# Designing a minibinder against perlucin

The site on perlucin, a shell protein of the abalone Haliotis, mixes aromatic rings and aliphatic side chains with charged groups and exposed backbone. A binder must cover nonpolar surface while accommodating the polar groups it takes away from water. The starting binder has 69 residues and three helices.

Target sequence: GCPLGFHQNRRSCYWFSTIKSSFAEAAGYCRYLESHLAIISNKDEDSFIRGYATRLGEAFNYWLGASDLNIEGRWLWEGQRRMNYTNWSPGQPDNAGGIEHCLELRRDLGNYLWNDYQCQKPSHFICEKERIPYTNSLHANLQQRDSLHANLQQR

Starting binder: SEEEMRRFLEYYRLFQAAAEIVQEAGGTIDEEELDELFAVAAEFVPEENRPEAKKFFRAMFKQNGLLKQ

This is the structural model for those sequences.
């Protein structure tokens, strides 16, 4: 399952942050939650994320886990992973002012289409982590139950 | 900073503990109940940080459908 505060879609868990930060800080917050800034790999994932952001209605923008900081114009997900699926707002990325190197979803651009933005500006952000399989949770619960049984038998 | 991140993680864990209690009771809480619940959680938060922690706590309860409108 997903930890409290994270919302499941298929095999992933997502936290739509309730705080704002720079891109680098957002990545750090996600790491502390044993997660990473969200990576959108396909249309189904994109539809879930945009739909959920719309239903929340709270944030103007969200950082995702991509930038072109290493090589301008070459947008990569964290871990230097290629983008096969994209959903840039028309005309984006445009690197306005030569200083926009981080990927955001923006409410006023086609309802959270993709935009490049200044990495140091504050924004909400989305953390993603893999869902913990039910078999792992069952394993932990069975181990706890065995310990409890040992204690009860000792009574 | 690392300290800032550690504080954030502490607030998140406090939210998870409190939210579990509310979910196990099968319901939602109003603002008065939230204030009472936070007063207990606040014992684990330095006084100077309590306004920040409470803002986070309320926002997370609202986002997760645990706070009555």
């Amino acid at each position: 399952g997903c930890p409290l505060g994270f919302h499941q879609n298929r095999r992933s868990c997502y936290w739509f942050s309730t705080i704002k930060s720079s891109f680098a800080e957002a990545a750090g917050y996600c790491r502390y939650l044993e997660s990473h800034l969200a990576i959108i790999s396909n249309k189904d994932e994109d539809s879930f994320i945009r739909g959920y952001a719309t239903r929340l209605g709270e944030a103007f923008n969200y950082w995702l886990g991509a930038s072109d900081l290493n090589i301008e114009g070459r947008w990569l997900w964290e871990g230097q992973r290629r983008m096969n699926y994209t959903n840039w707002s028309p005309g984006q990325p445009d690197n306005a002012g030569g200083i926009e190197h981080c990927l955001e979803l923006r409410r006023d651009l086609g309802n959270y289409l993709w935009n490049d933005y200044q990495c140091q500006k504050p924004s909400h952000f989305i953390c993603e982590k893999e869902r913990i399989p039910y078999t792992n949770s069952l394993h932990a619960n069975l181990q706890q139950r065995d310990s409890l049984h040992a204690n009860l038998q000792q009574r | 900073s690392e300290e800032e991140m550690r504080r954030f993680l502490e607030y998140y864990r406090l939210f998870q503990a409190a939210a579990e209690i509310v979910q196990e009771a099968g319901g939602t809480i109003d603002e008065e109940e939230l204030d009472e619940l936070f007063a207990v959680a606040a014992e684990f938060v330095p006084e100077e940080n309590r306004p920040e922690a409470k803002k986070f706590f309320r926002a997370m309860f609202k986002q997760n459908g645990l706070l009555k409108q």

All structures, gains, losses and ties described here are computed estimates, not measurements. Each design makes replacements in the template, the best binder so far, and is compared with it.

## 1. What does F15M do in the first helix?

The replacement is predicted to be very damaging. The binder's Phe15 rests against Leu4 and Gly5 in a target loop, and with methionine no reliable binding arrangement emerges. A flat ring probably covers this patch better than a flexible chain.

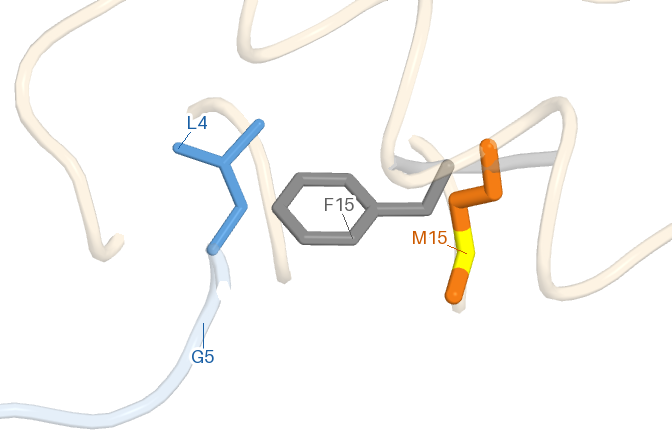
F15M overlaid on the template's pose near target Leu4 and Gly5, with the old side chain gray, the new one orange and target residues blue. These views use one predicted model apiece and draw its polar contacts as dashes; the text goes by what most predictions agree on, which may be fewer bonds.

## 2. How does Y12D fare in the same helix?

It underperforms badly in silico. The binder's Tyr12 lies against target Phe6, Trp15 and Leu33 and hydrogen-bonds to the backbone of Leu4. With aspartate, the placement becomes uncertain, plausibly because a short, charged side chain now faces a nonpolar patch.

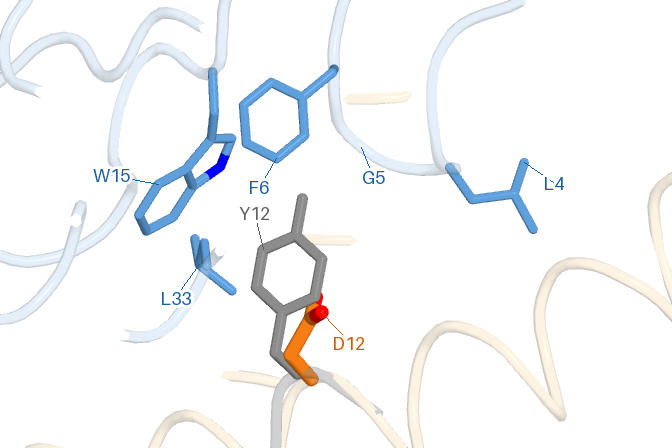
Y12D overlaid near target Leu4, Phe6, Trp15 and Leu33.

## 3. What follows from N49H and A53G in the third helix?

The pair is predicted to be advantageous and becomes the template. Neither position touches the target consistently, before or after, and the binder's Gln63 loses its contact with target Leu56. The contacts do not explain the gain.

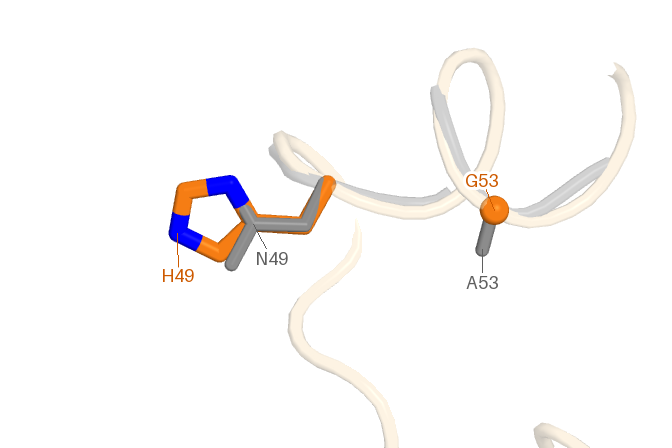
N49H and A53G, with no target residue close enough to be drawn.

## 4. What happens with R6M and F8W?

Together they are expected to hurt severely. In the template, Arg6 only grazes target Tyr32, while Phe8 nestles among target Trp15, Ile19, Tyr29 and Leu33. The variant finds no dependable fit. Tryptophan may be too bulky there, though it is not tested alone.

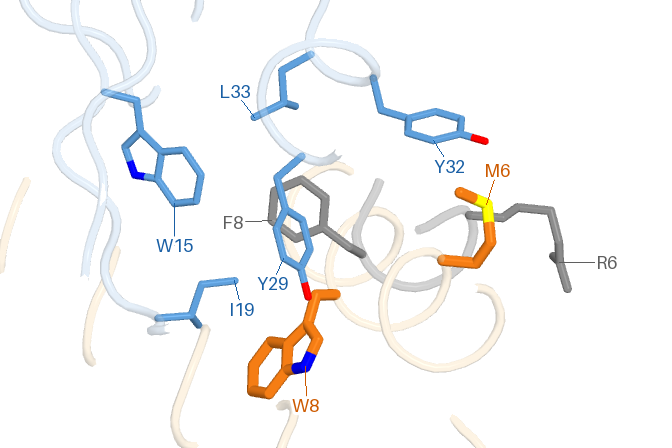
R6M and F8W beside target Trp15, Ile19, Tyr29, Tyr32 and Leu33.

## 5. How do E2Y and Q16N compare with the template?

This design falls far behind in silico. The binder's Glu2 hydrogen-bonds to target Tyr32, and its Gln16 to target Gln144 and the Leu4 backbone. Asparagine may be too short and tyrosine a poor substitute for a carboxylate, but the uncertain model cannot separate these explanations.

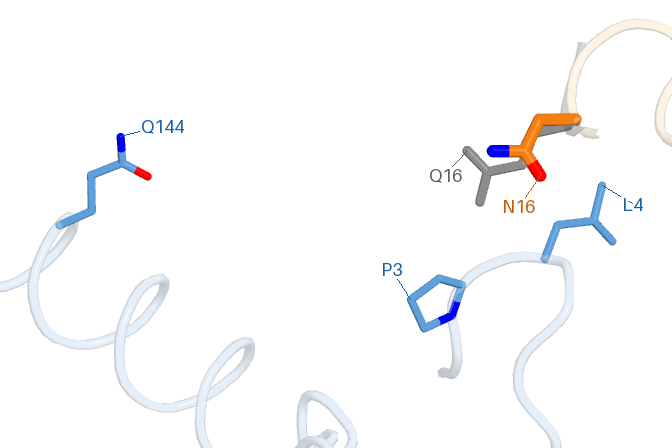
Q16N near target Pro3, Leu4 and Gln144.

## 6. What is the effect of E2Q, Y12Q and F56L?

The combination is predicted to be highly damaging, with no credible docking. Besides neutralizing the binder's Glu2, it removes the Tyr12 ring and the third-helix Phe56 ring, which sits against target Trp15 and Ile19. Lost aromatic surface is a plausible cause, although no single replacement can be blamed.

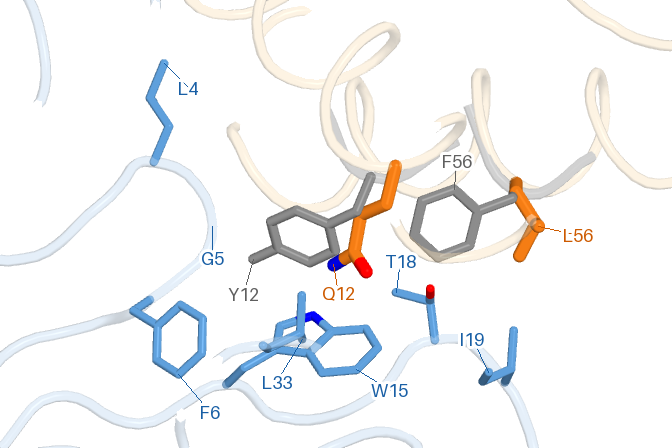
Y12Q and F56L overlaid near target Phe6, Trp15, Ile19 and Leu33.

## 7. What does Q16M do by itself?

It is expected to hurt greatly, and the binder no longer settles in a definite place. Methionine roughly matches glutamine's length but cannot reproduce its hydrogen bonds to target Gln144 and the Leu4 backbone. The amide therefore seems to matter.

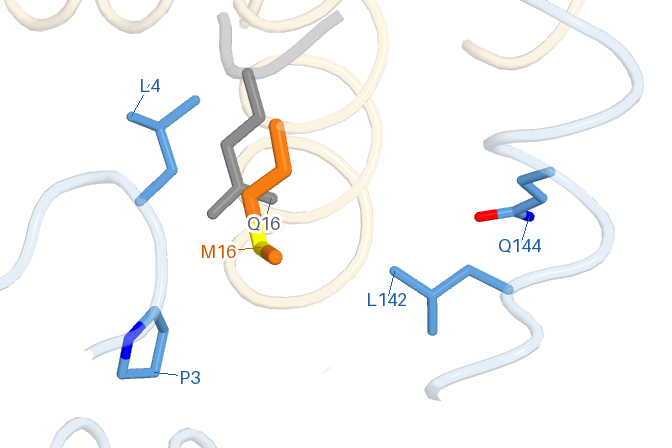
Q16M near target Pro3, Leu4, Leu142 and Gln144.

## 8. What comes of A17Q and E20D?

The pair underperforms by a wide margin in silico. In the template, first-helix Ala17 and Glu20 lie against Leu148 and Arg145 of a target helix. The variant has no trustworthy fit, which could reflect crowding by glutamine, aspartate's shorter reach, or both.

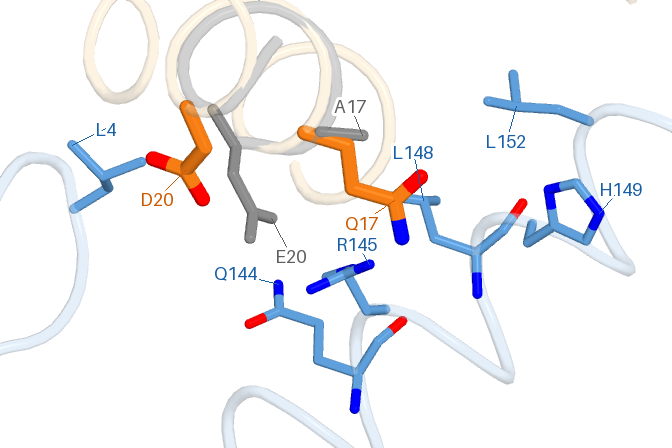
A17Q and E20D overlaid near target Gln144, Arg145 and Leu148.

## 9. How does E20D fare alone?

This replacement too is predicted to be very damaging. Asp20 leaves target Arg145 and merely brushes Leu4. The binder's Ala17 also loses target Leu148, and its Phe56 loses target Trp15. Since the charge is unchanged, glutamate's extra methylene appears important.

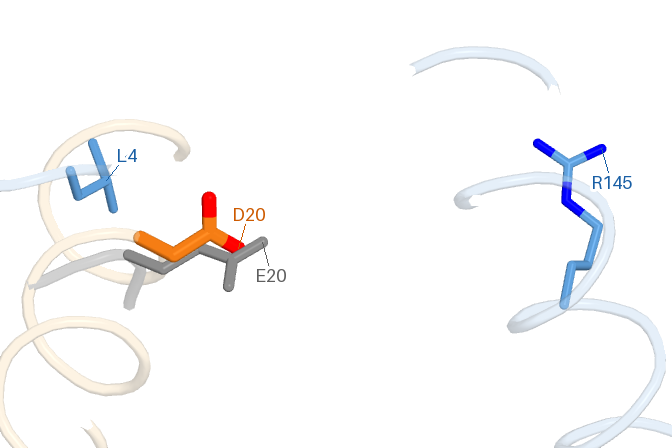
E20D with target Leu4 and Arg145.

## 10. What does Y12F do?

It outperforms the template in silico and takes its place. Phe12 keeps the contacts with target Phe6, Trp15 and Leu33 but gives up the hydrogen bond to the Leu4 backbone. The binder's Gln63 regains target Leu56. The ring seems to be what counts, and the hydroxyl may not repay the cost of leaving water.

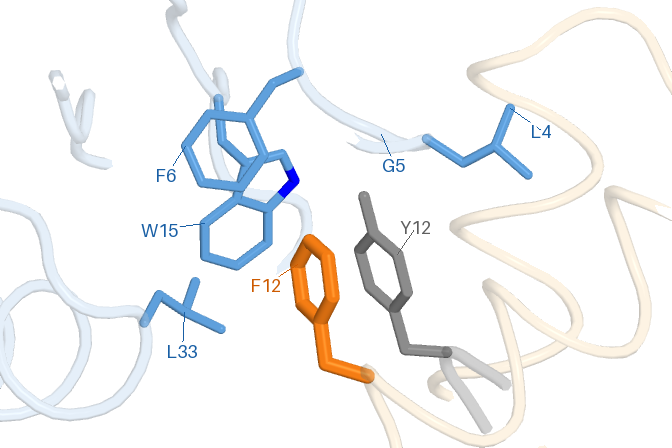
Y12F among target Leu4, Phe6, Trp15 and Leu33.

## 11. What happens with F56W and M60L in the third helix?

A large loss is predicted, so the pair is expected to hurt. In the template both residues lean on target Trp15, with Phe56 also reaching Ile19 and Met60 reaching Thr18. The variant cannot be placed reliably. Both replacements are hydrophobic, so shape may be the obstacle.

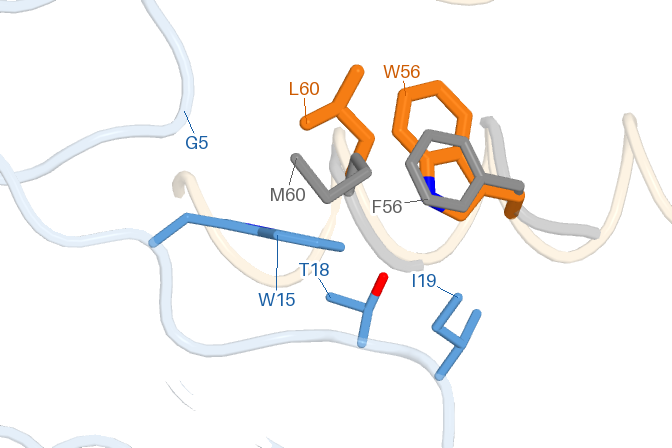
F56W and M60L overlaid near target Trp15, Thr18 and Ile19.

## 12. How do F12I, E20Q and V22I fare?

In silico, they underperform heavily and give no convincing complex. The binder's Val22 has no regular target contact, but Phe12 covers target Phe6, Trp15 and Leu33, and Glu20 meets Arg145. Losing the ring or the charge could each be responsible.

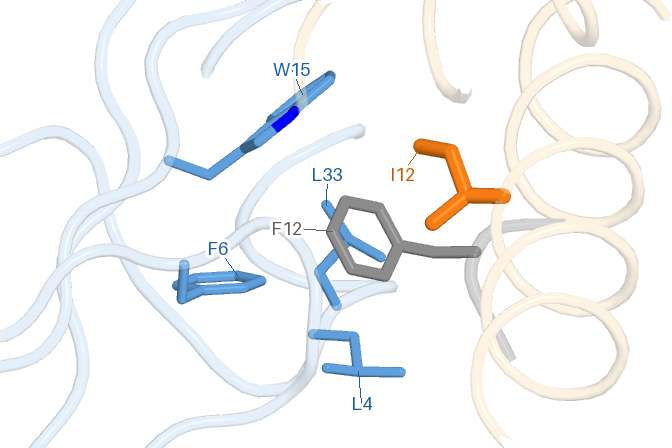
F12I beside target Leu4, Phe6, Trp15 and Leu33.

## 13. What follows from M5R, E20Q and I21V?

These first-helix replacements are predicted to be strongly damaging. The template's Met5 lies across target Glu25, Gly28, Tyr29 and Tyr32, and its Ile21 touches Leu148 and His149. The design adds a charge to the first patch, trims the contact with the second and neutralizes Glu20 beside target Arg145. The binding arrangement becomes doubtful, with no cause isolated.

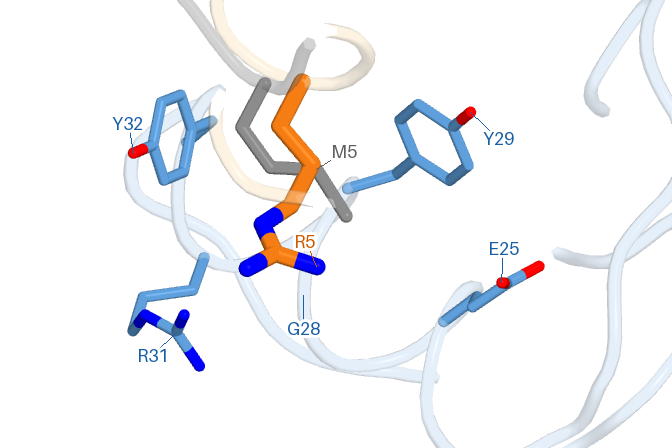
M5R near target Glu25, Gly28, Tyr29, Arg31 and Tyr32.

## 14. What does M5Y do?

It is expected to help and is carried into the template. Tyr5 keeps methionine's contacts with target Gly28, Tyr29 and Tyr32, though not Glu25, and the binder's Glu2 recovers its hydrogen bond to Tyr32. Glycine leaves an opening on the target helix that may suit a flat ring between the tyrosines.

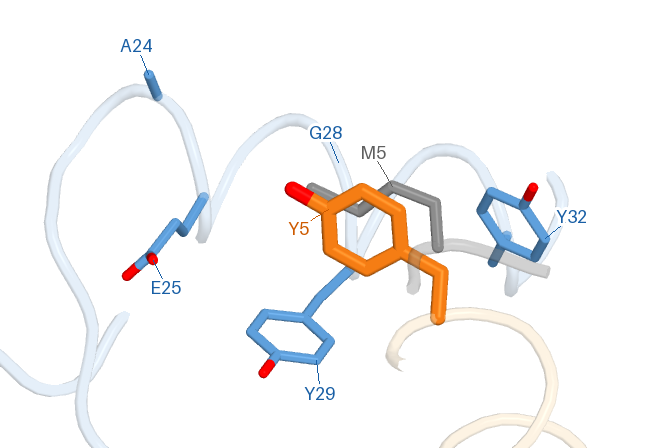
M5Y beside target Glu25, Gly28, Tyr29 and Tyr32.

## 15. How does F56H compare?

The design underperforms sharply in silico. Whereas Phe56 presses against target Trp15 and Ile19, histidine only skims Ile19. The binder's Phe8 loses target Leu33, and its Phe15 loses Leu4 and Gly5. New contacts from binder Glu2 to target Arg31 and from Tyr5 to Glu25 do not compensate. A smaller, more polar ring apparently loosens the nonpolar cluster.

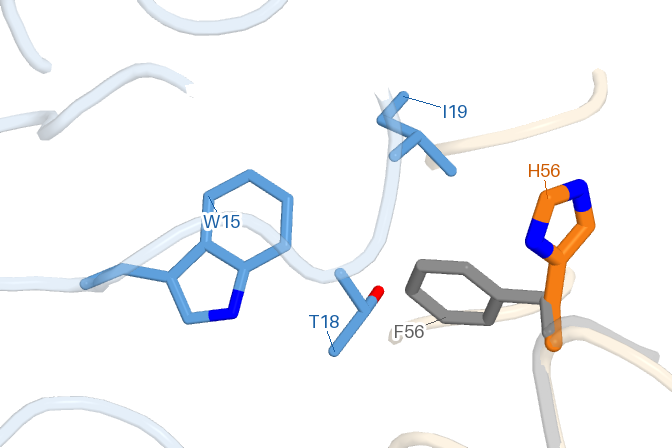
F56H near target Trp15, Thr18 and Ile19.

## 16. What is the effect of E2M?

It is predicted to be severely damaging, leaving the binder's position unresolved. Methionine cannot replace the hydrogen bond from Glu2 to target Tyr32. An acid near a helix's N-terminus can also stabilize that helix, which may help explain so large an effect.

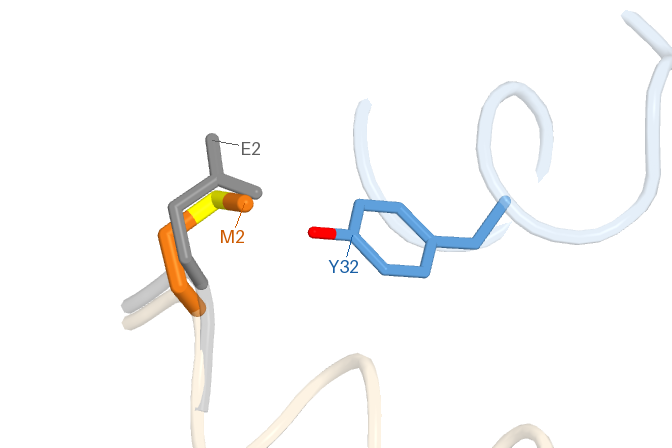
E2M beside target Tyr32.

## 17. What comes of F15W, F44K and M60Q?

This set outperforms the template in silico and replaces it. The binder's new Trp15 still covers target Leu4 and Gly5. Gln60 stays against the target's Trp15 and now hydrogen-bonds to it and to Thr18, which methionine only touched. In a binder loop, Lys44 drops phenylalanine's faint contact with target Asn151.

Elsewhere, binder Glu2 forms a salt bridge with target Arg31, Ala19 gains Leu4, and Val40 gains Leu148. The broader ring and new hydrogen bonds may both contribute, but neither is tested separately.

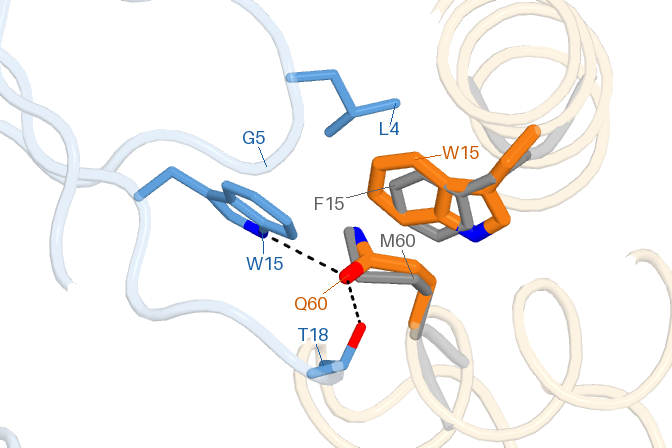
F15W and M60Q with target Leu4, Gly5, Trp15 and Thr18.

## 18. What happens with E33Q and E48K?

They are predicted to be tolerated, with essentially no change, and the template stays. These positions, in the second and third helices, make no lasting target contact in either form, which may explain why their charges matter little. Binder Tyr5 adds a hydrogen bond to the target's Glu25 backbone without evident benefit.

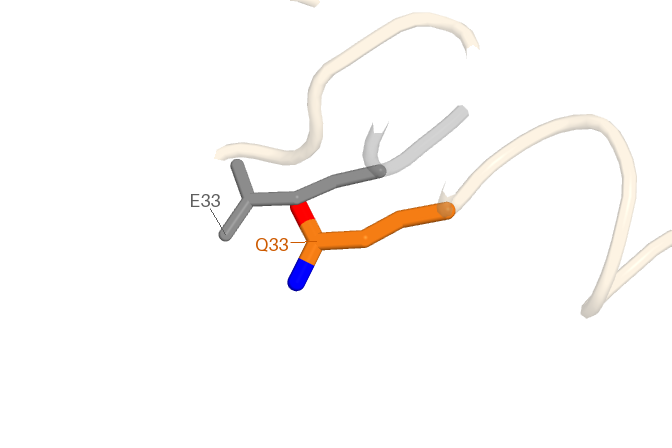
E33Q, with no target residue close enough to be drawn.

## 19. How do W15V, V40W and N64H fare?

They are expected to hurt badly, and no reliable complex results. Valine removes the binder's ring over target Leu4 and Gly5. Tryptophan may crowd the space that second-helix Val40 fills among target Leu148, Asn151, Leu152 and Arg155. Binder Asn64 only grazes target Gly5 and His7, making it a less likely cause.

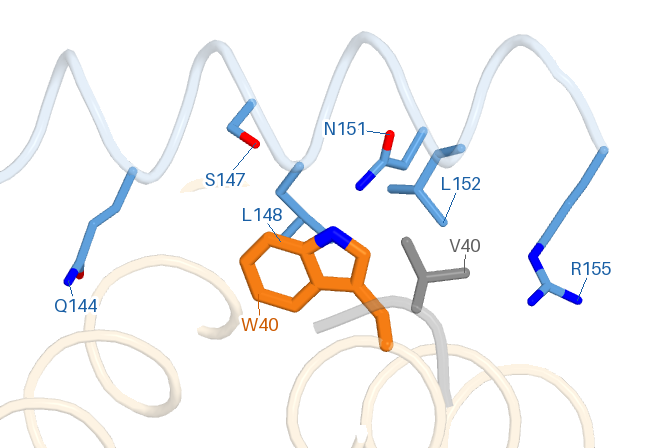
V40W overlaid near target Leu148, Asn151, Leu152 and Arg155.

## The resulting binder

Design 17 is the best overall. It carries M5Y, Y12F, F15W, F44K, N49H, A53G and M60Q, far outperforms the starting binder in silico, and has a confidently predicted interface.

Final sequence: SEEEYRRFLEYFRLWQAAAEIVQEAGGTIDEEELDELFAVAAEKVPEEHRPEGKKFFRAQFKQNGLLKQ

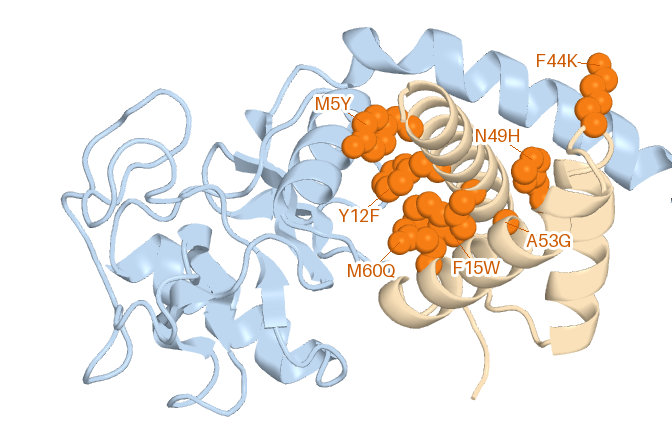
The final complex, with the target pale blue, the binder pale orange and side chains that differ from the start as orange spheres.

## What this target wants

The predictions favor an aromatic binder face. Phe8, Phe12 and Phe56 gather around the target's Trp15, with Ile19 and Leu33 alongside. Binder Tyr5 suits the surface at target Gly28, Tyr29 and Tyr32, while a broad ring at position 15 covers target Leu4 and Gly5.

Around this core, they favor polar side chains with the right reach: binder Glu2 for target Arg31 and Tyr32, Gln16 for the Leu4 backbone, and Glu20 for Arg145, with which it forms a salt bridge in the final model. Binder Gln60 offers hydrogen bonds to target Trp15 and Thr18, though its own contribution is unproven. Aliphatic Ile21, Leu37 and Val40 cover the target helix around Leu148.

The clearest things to avoid, according to the predictions, are aspartate at binder positions 12 or 20, methionine at 2, 15 or 16, and histidine at 56. Tryptophan at 8, 40 or 56 is also suspect, although it appears only alongside other replacements.